The target is the medium/long-chain acyl-CoA thioesterase YigI from Actinomycetes.

Target sequence: MTAIPLSVGEEILAAQPFNDLIGARLTRFEPGEAVLELDIADRHRQQFGVVHGGVLSYLVDNTLTFACGTVLGAGIVTAGLTVSYLAAARDGVLRATATVTAHAGRRAVATVTVEEIAPDGTARTCAAGQGSAVATRA

Starting antibody Fv, numbered sequentially along each chain: VH: QVQLVQSGAEVKKPGASVKVSCKASGYTFTKYYINWVRQAPGQGLEWMGEIDPKNGKTYYDEKFQGRVTMTRDTSISTAYMELSRLRSDDTAVYYCARKSVKSANGLDYWGQGTTVTVSS VL: DIQMTQSPSFLSASVGDRVTITCRASQSILNFLAWYQQKPEKAPKRLIYKASTLDSGVPSRFSGSGSGTEFTLTISSLQPEDFATYYCQQLVYYPRTFGQGTKLEIK

Modelled complex:
Amino acid sequence: MTAIPLSVGEEILAAQPFNDLIGARLTRFEPGEAVLELDIADRHRQQFGVVHGGVLSYLVDNTLTFACGTVLGAGIVTAGLTVSYLAAARDGVLRATATVTAHAGRRAVATVTVEEIAPDGTARTCAAGQGSAVATRA
Amino acid sequence: QVQLVQSGAEVKKPGASVKVSCKASGYTFTKYYINWVRQAPGQGLEWMGEIDPKNGKTYYDEKFQGRVTMTRDTSISTAYMELSRLRSDDTAVYYCARKSVKSANGLDYWGQGTTVTVSS
Amino acid sequence: DIQMTQSPSFLSASVGDRVTITCRASQSILNFLAWYQQKPEKAPKRLIYKASTLDSGVPSRFSGSGSGTEFTLTISSLQPEDFATYYCQQLVYYPRTFGQGTKLEIK
């Protein structure tokens, strides 16, 4: 399996116009693992001031797909996603960590945890999910 | 102006080592990887490896693993490639070229090349 | 390693001709492909990146297309100065493999 370097992962993320809107960054990209981080800003908030569930779902989706890319290659798409919202996130940094749990043929499955990291460094899980990705035919 | 200026031609005997330098100017050295690419006479381009000048991390094509060392000195914006245990089939022009750290756009500026001749 | 296969390896054409050079990757490289032109005894020069984006200063007669595993470089009206060897390079995987090259000779 040829490695995809972090710099290529960063280029893939930069090529996503939706991420220009959200503003996540890829901070880890290694076999079976990917991490996205997002500095919480006002544009991420829903009407009550906490982070919109859609932002959390985006982080789960995109992070699992990057992680699956490390085992399937660059030509992949998300095939399925389940997210549970465990606590409100409000401030600091969101960190989504995805780990591939299984892969076979053209398919891979990953789990994701999203944490709110407070300015003092304490972490609290605010969402968790799992999903799958499939390698596209050339 | 972006420039990559390489050290001069080298003639070496089999078994020796060669160290080629590549001095960068006209840009922020730590924002671009330095890649090394060689070309034997009449042959195509062969990617050898790259170095991240910010932290010195390298990745080599496995065919050169154990014989190649890529380094840099950020204080003088210079990258180095050293190839050891030279063989006659290492005779080639050796290029340095830069690549943006955060893009997959390829090698936008190249050095002039350094001819290394390995003969007895 | 990702294999990059160019065709043809050698091409002879007349001034004014449209020429097409192809590059095939052994697995998907998205659109992360660059094209280079190299004239004798000179360093390569990047013409195109991201499969289809022309570098600054490259004549508009050059164009690139493709994604995934199939890519083309087209010169719409060949000029005498286009005599050169052309290389593709993939930029997704290590090692950063080049195609074997296409030597274009002007009749």

All structures described here, and all gains, losses and neutral effects, are computed rather than measured.

Swapped into the starting design, light-chain Val92→Phe greatly boosts predicted binding. In CDR-L3, valine only grazes the target, whereas phenylalanine packs against target Ile4, Val8 and Ala74. The larger ring probably fills a hydrophobic patch that valine can hardly reach. Elsewhere, the heavy-chain Ala104 backbone gains a hydrogen bond to target Glu11 and heavy-chain Lys57 gains a salt bridge to target Glu30, while light-chain Tyr93 loses its hydrogen bond to the target Ala74 backbone. This mutant becomes the parent.

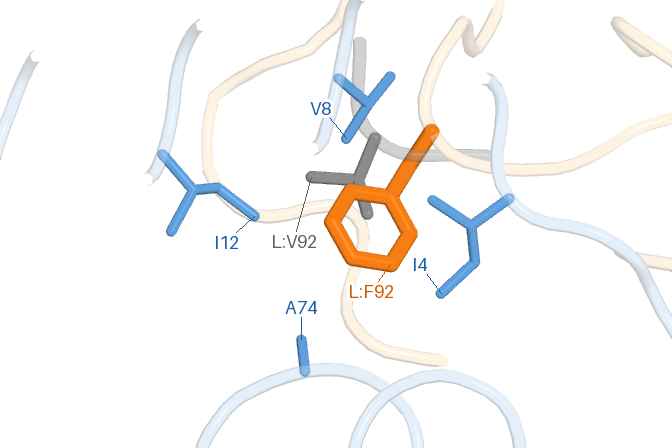
Light-chain Val92→Phe, with the old side chain in gray, the new one in orange, and target Ile4, Val8, Ile12 and Ala74 in blue. Only one of the repeated predictions is pictured each time, with dashes for its possible hydrogen bonds; some don't hold up in repeat predictions, and the text doesn't count them.

The light-chain Tyr94→Arg mutant is expected to bind much less tightly than the parent. This CDR-L3 position keeps its backbone-to-backbone hydrogen bond with target Ala3 and still rests on target Pro5, but stops packing against Ala3. Light-chain Arg96 also loses its contact with Pro5, and the heavy-chain Lys57 salt bridge disappears. Another positive charge near Arg96 may sit poorly against this nonpolar stretch of the target.

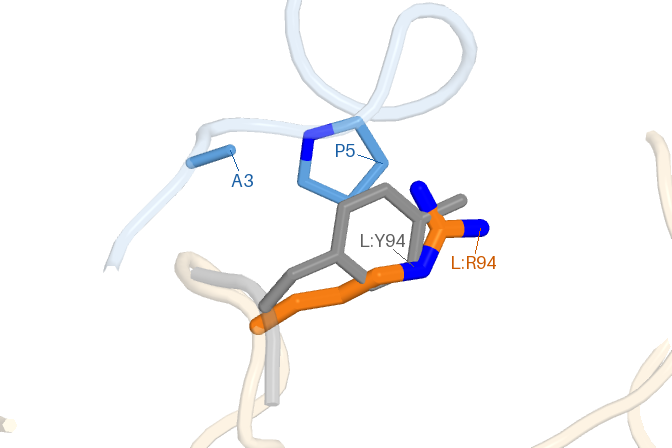
Light-chain Tyr94→Arg beside target Ala3 and Pro5.

Where heavy-chain Asn55→Asp, heavy-chain Asn105→Thr and light-chain Arg96→Tyr are made together, predicted affinity climbs. Neither new heavy-chain residue makes a lasting contact with the target. Light-chain Tyr96 lies against target Pro5, as arginine did, and light-chain Phe92 now reaches target Ile12 too. Aromatic rings stack well on proline, so tyrosine is a plausible contributor, although its effect is not isolated. The gain comes despite the loss of the heavy-chain Lys57 salt bridge. All three mutations are carried forward.

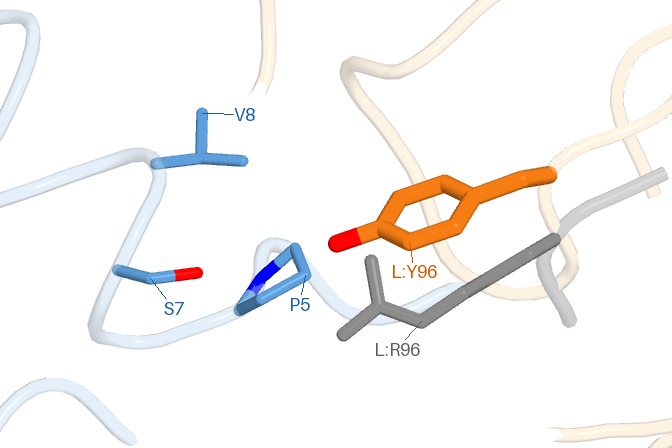
Light-chain Arg96→Tyr with target Pro5, Ser7 and Val8.

The mutant combining light-chain Leu30→His, Phe32→Leu and Tyr94→Met shows a large loss in computed affinity. In the parent, CDR-L1 Leu30 touches target Ala74, Phe32 covers target Val8 and Glu11, and Tyr94 lies along target Ala3 and Pro5. The mutant cannot be placed reliably on the target, so its contacts are unknown. Removing two aromatic rings while making position 30 more polar may cost too much packing. The parent stays.

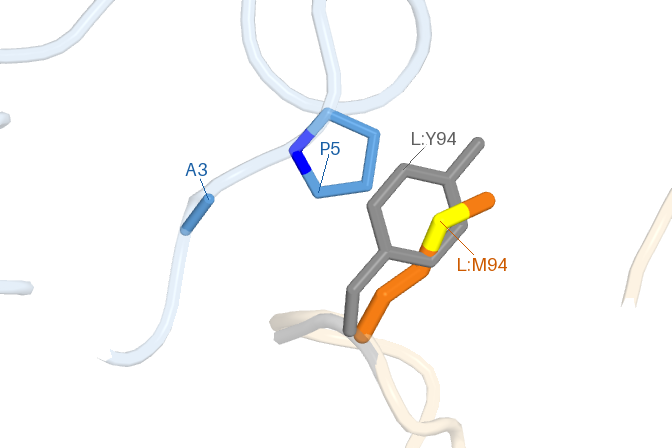
Light-chain Tyr94→Met, overlaid on the parent's pose, with target Ala3 and Pro5.

Introduced together, heavy-chain Val101→Ser, light-chain Phe32→Tyr and light-chain Tyr96→Pro impair modelled binding. Light-chain Tyr32 keeps the old packing and adds a hydrogen bond to target Glu11, while heavy-chain position 101 remains marginal. Light-chain Pro96, however, gives up the contact with target Pro5. That loss, or proline's constraint on the loop, may outweigh the new bond. The set is dropped.

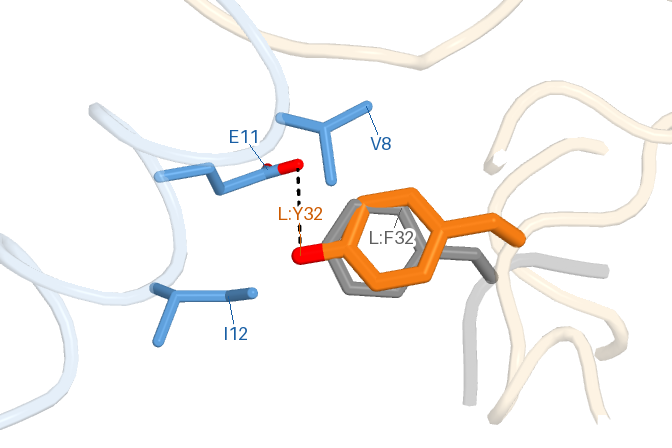
Light-chain Phe32→Tyr with target Val8, Glu11 and Ile12.

The heavy-chain Val101→Lys mutant is predicted to bind about as well as the parent. This CDR-H3 valine only brushes target Ser7 and Glu11, and lysine brushes Ser7 alone. No salt bridge to Glu11 forms, so the added charge appears to find no partner. The mutation is not kept.

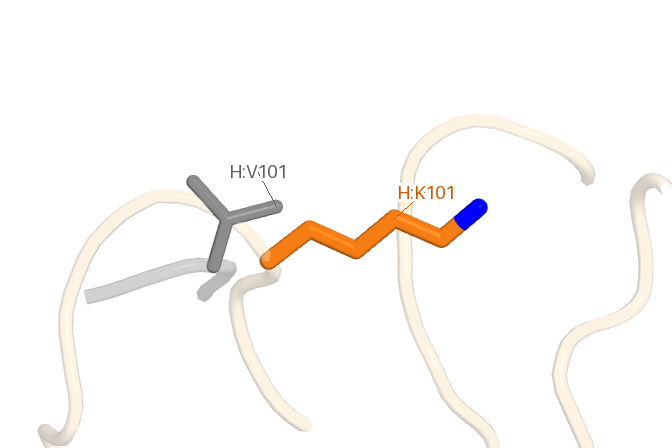
Heavy-chain Val101→Lys, with no target residue near enough to draw.

Where light-chain Phe92→Trp is made, computed affinity falls sharply. Phenylalanine nestles among target Ile4, Val8, Ile12 and Ala74, but with tryptophan no dependable binding arrangement emerges. Both are aromatic, so the likely problem is that the larger indole does not fit the space. Phe92 stays.

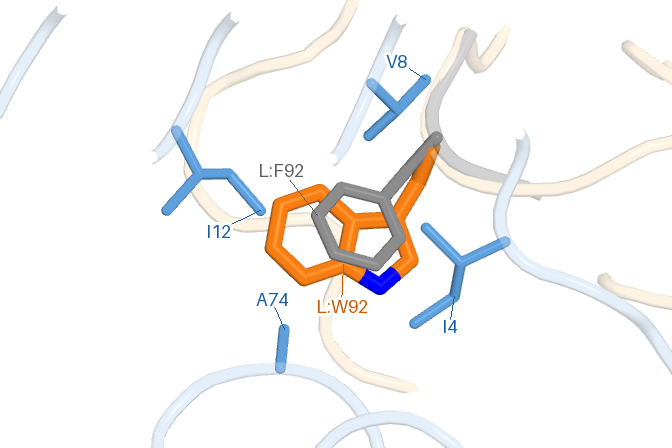
Light-chain Phe92→Trp, overlaid on the parent's pose, among target Ile4, Val8, Ile12 and Ala74.

For heavy-chain Tyr33→Gln with light-chain Tyr93→Thr and Tyr94→Arg, the prediction is a large loss in affinity. In the parent, heavy-chain Tyr33 just reaches target Ser7, light-chain Tyr93 packs against target Thr2 and Ile4, and light-chain Tyr94 meets target Ala3 and Pro5. The mutant's placement is too uncertain to assign contacts. Arg94 was already unfavorable alone, and losing the ring at 93 may add to the cost. None of these mutations is retained.

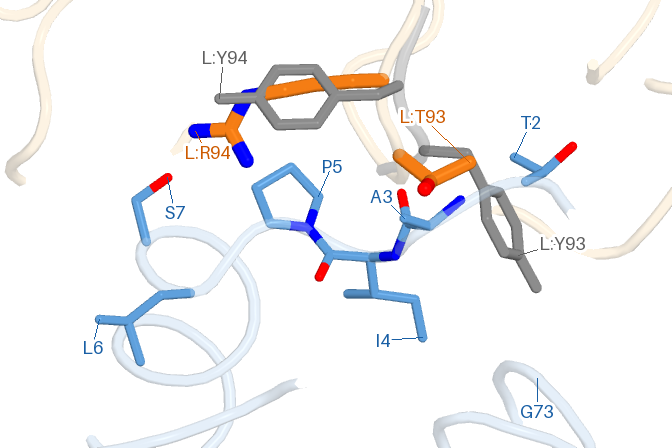
Light-chain Tyr93→Thr and Tyr94→Arg, overlaid on the parent's pose, with target Thr2 through Ser7 and Gly73.

Swapped into the parent, light-chain Tyr94→Trp leaves predicted binding essentially unaltered. The backbone bond to target Ala3 and the packing against target Pro5 both persist, and heavy-chain Tyr59 gains a hydrogen bond to the target Met1 backbone. Since this position accepts a bigger ring, arginine's earlier penalty probably reflects charge more than bulk. The parent is unchanged.

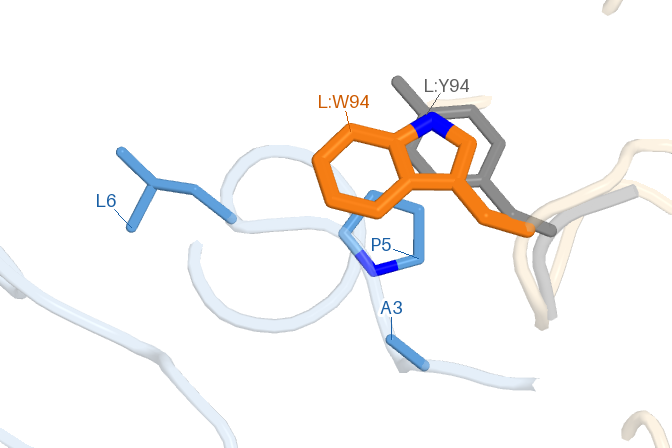
Light-chain Tyr94→Trp beside target Ala3, Pro5 and Leu6.

The heavy-chain Val101→Leu mutant is expected to bind about as tightly as the parent. Like valine, leucine makes only glancing contact with target Ser7 and Glu11. This polar edge seems to offer little for a larger hydrophobic group to pack against, and valine is retained.

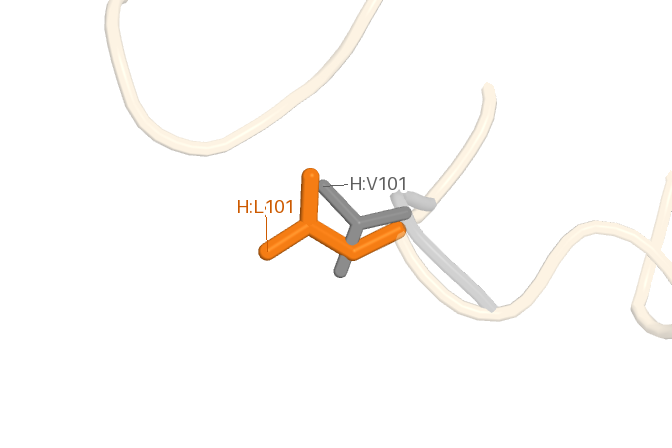
Heavy-chain Val101→Leu, with no target residue close enough to show.

Where light-chain Phe92→Arg is made, modelled affinity drops steeply. The ring that contacts target Ile4, Val8, Ile12 and Ala74 is gone, and no trustworthy complex is obtained. These nonpolar side chains presumably cannot compensate a charged guanidinium group for the water it would shed on burial. The mutation is discarded.

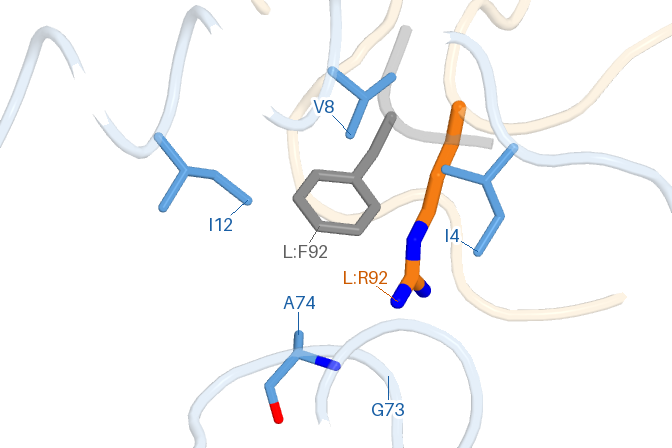
Light-chain Phe92→Arg with target Ile4, Val8, Ile12, Gly73 and Ala74.

Heavy-chain Ala104→Arg, assessed against the target, gives a large loss in predicted affinity. In the parent, this CDR-H3 alanine hydrogen-bonds to target Glu11 through its backbone. Arginine could in principle pair with the glutamate, but the mutant has no well-defined position on the target. A backbone lying this close to the target helix may leave no room for a long side chain. Alanine stays.

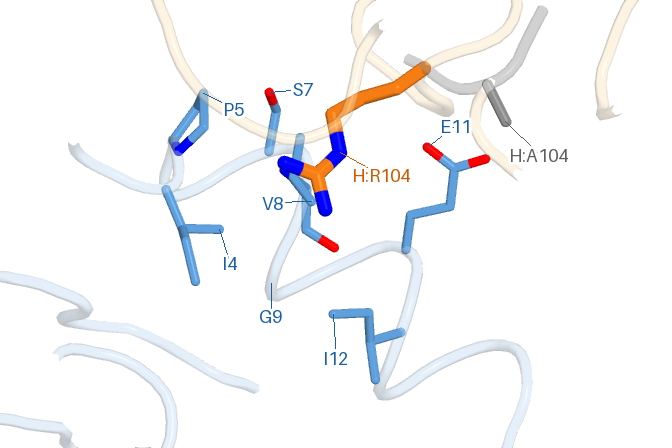
Heavy-chain Ala104→Arg, overlaid on the parent's pose, with target residues including Ser7, Val8, Glu11 and Ile12.

Placed in the parent together, heavy-chain Val101→Asp, heavy-chain Lys102→Asn and light-chain Leu91→Tyr severely impair computed binding. Heavy-chain Asp101 skims target Glu10, and Asn102 loses lysine's faint contact with target Glu11. Light-chain Tyr91 only grazes the target, much as leucine did. Some new packing appears nearby, but heavy-chain Ala104 loses its bond to Glu11 and light-chain Phe92 loses target Ile12. Making CDR-H3 more negative beside two glutamates may be unfavorable, though the mutations' effects cannot be separated. The parent is kept.

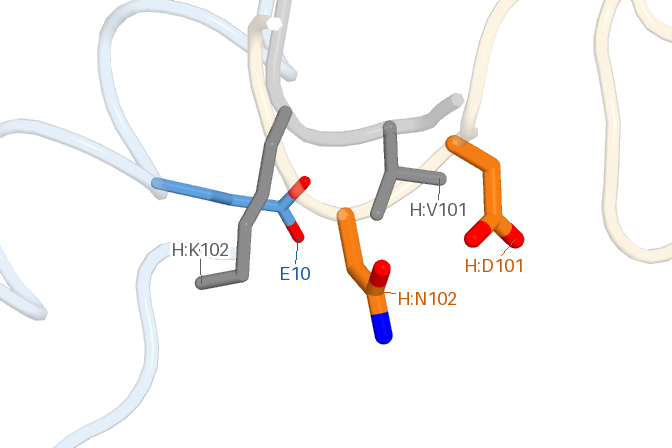
Heavy-chain Val101→Asp and Lys102→Asn near target Glu10, with the parent overlaid on the mutant's pose.

The light-chain Tyr94→Ser mutant is predicted to bind more tightly than the parent. Serine makes the same backbone hydrogen bond with target Ala3 and still packs against target Pro5, so the contacts do not explain the gain. They do suggest that this position works largely through its main chain and needs no ring. This mutant becomes the parent.

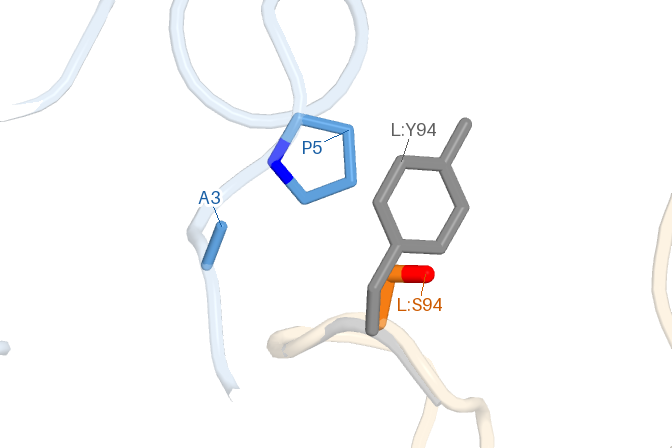
Light-chain Tyr94→Ser beside target Ala3 and Pro5.

Where heavy-chain Val101→Lys joins light-chain Ile29→Val and Ser94→Tyr, predicted affinity declines. Neither Lys101 nor Val29 holds a steady contact with the target, and position 94 keeps its usual partners. Light-chain Lys50 gains a salt bridge to target Glu11, but hydrogen bonds are lost from heavy-chain Glu62 to target Met1, heavy-chain Ser103 to target Glu11, and light-chain Asp1 to target Thr2. Lys101 was neutral in the previous parent, so the return to Tyr94 is a likely cause, with Val29 untested alone. The set is not adopted.

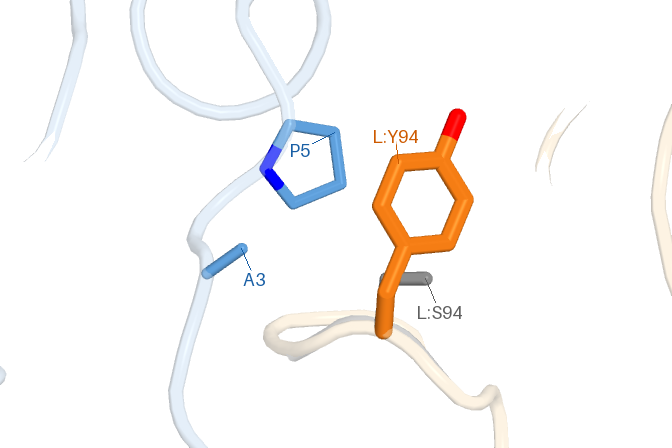
Light-chain Ser94→Tyr beside target Ala3 and Pro5.

For light-chain Phe92→Lys, the computed result is a large loss in affinity. The mutant cannot be positioned with any certainty. As with arginine, a flexible, charged side chain seems a poor substitute for a ring packed among target Ile4, Val8, Ile12 and Ala74. The parent stands.

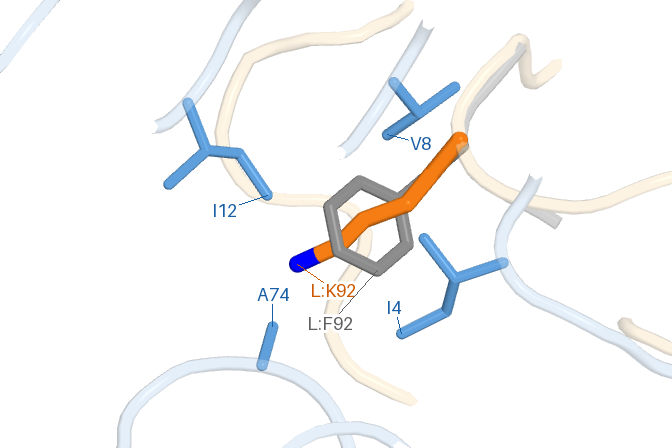
Light-chain Phe92→Lys, overlaid on the parent's pose, among target Ile4, Val8, Ile12 and Ala74.

The best design overall carries heavy-chain Asn55→Asp and Asn105→Thr with light-chain Val92→Phe, Tyr94→Ser and Arg96→Tyr. It is predicted to bind far better than the starting design, and its interface is modelled with confidence.

Final sequence: VH: QVQLVQSGAEVKKPGASVKVSCKASGYTFTKYYINWVRQAPGQGLEWMGEIDPKDGKTYYDEKFQGRVTMTRDTSISTAYMELSRLRSDDTAVYYCARKSVKSATGLDYWGQGTTVTVSS VL: DIQMTQSPSFLSASVGDRVTITCRASQSILNFLAWYQQKPEKAPKRLIYKASTLDSGVPSRFSGSGSGTEFTLTISSLQPEDFATYYCQQLFYSPYTFGQGTKLEIK

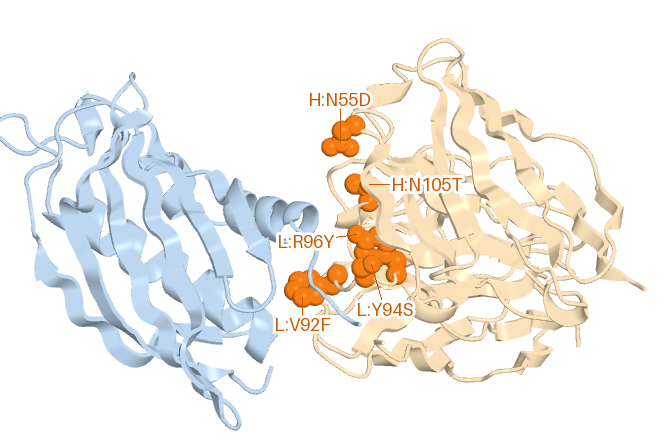
The whole final complex, with the target in pale blue, the binder in pale orange and the side chains that differ from the start as orange spheres.

The predictions favor a binder that covers the target's N-terminal loop, the helix after it and nearby Ala74, mainly with the light chain. The clearest preference is for phenylalanine at light-chain 92, against target Ile4, Val8, Ile12 and Ala74. Light-chain Leu30, Phe32, Tyr93 and Tyr96 surround it with hydrophobic and aromatic packing, although these positions were only changed in combinations. Light-chain 94 pairs its backbone with target Ala3 and does best with serine among the residues tried. The backbones of heavy-chain Ser103 and Ala104 hold target Glu11, and position 104 probably needs to stay small.

The predictions argue against tryptophan or a positive charge at light-chain 92, against arginine at light-chain 94 or heavy-chain 104, and, less certainly, against a more acidic CDR-H3 near target Glu10 and Glu11. Heavy-chain 101 accepts valine, leucine or lysine with little difference in expected binding.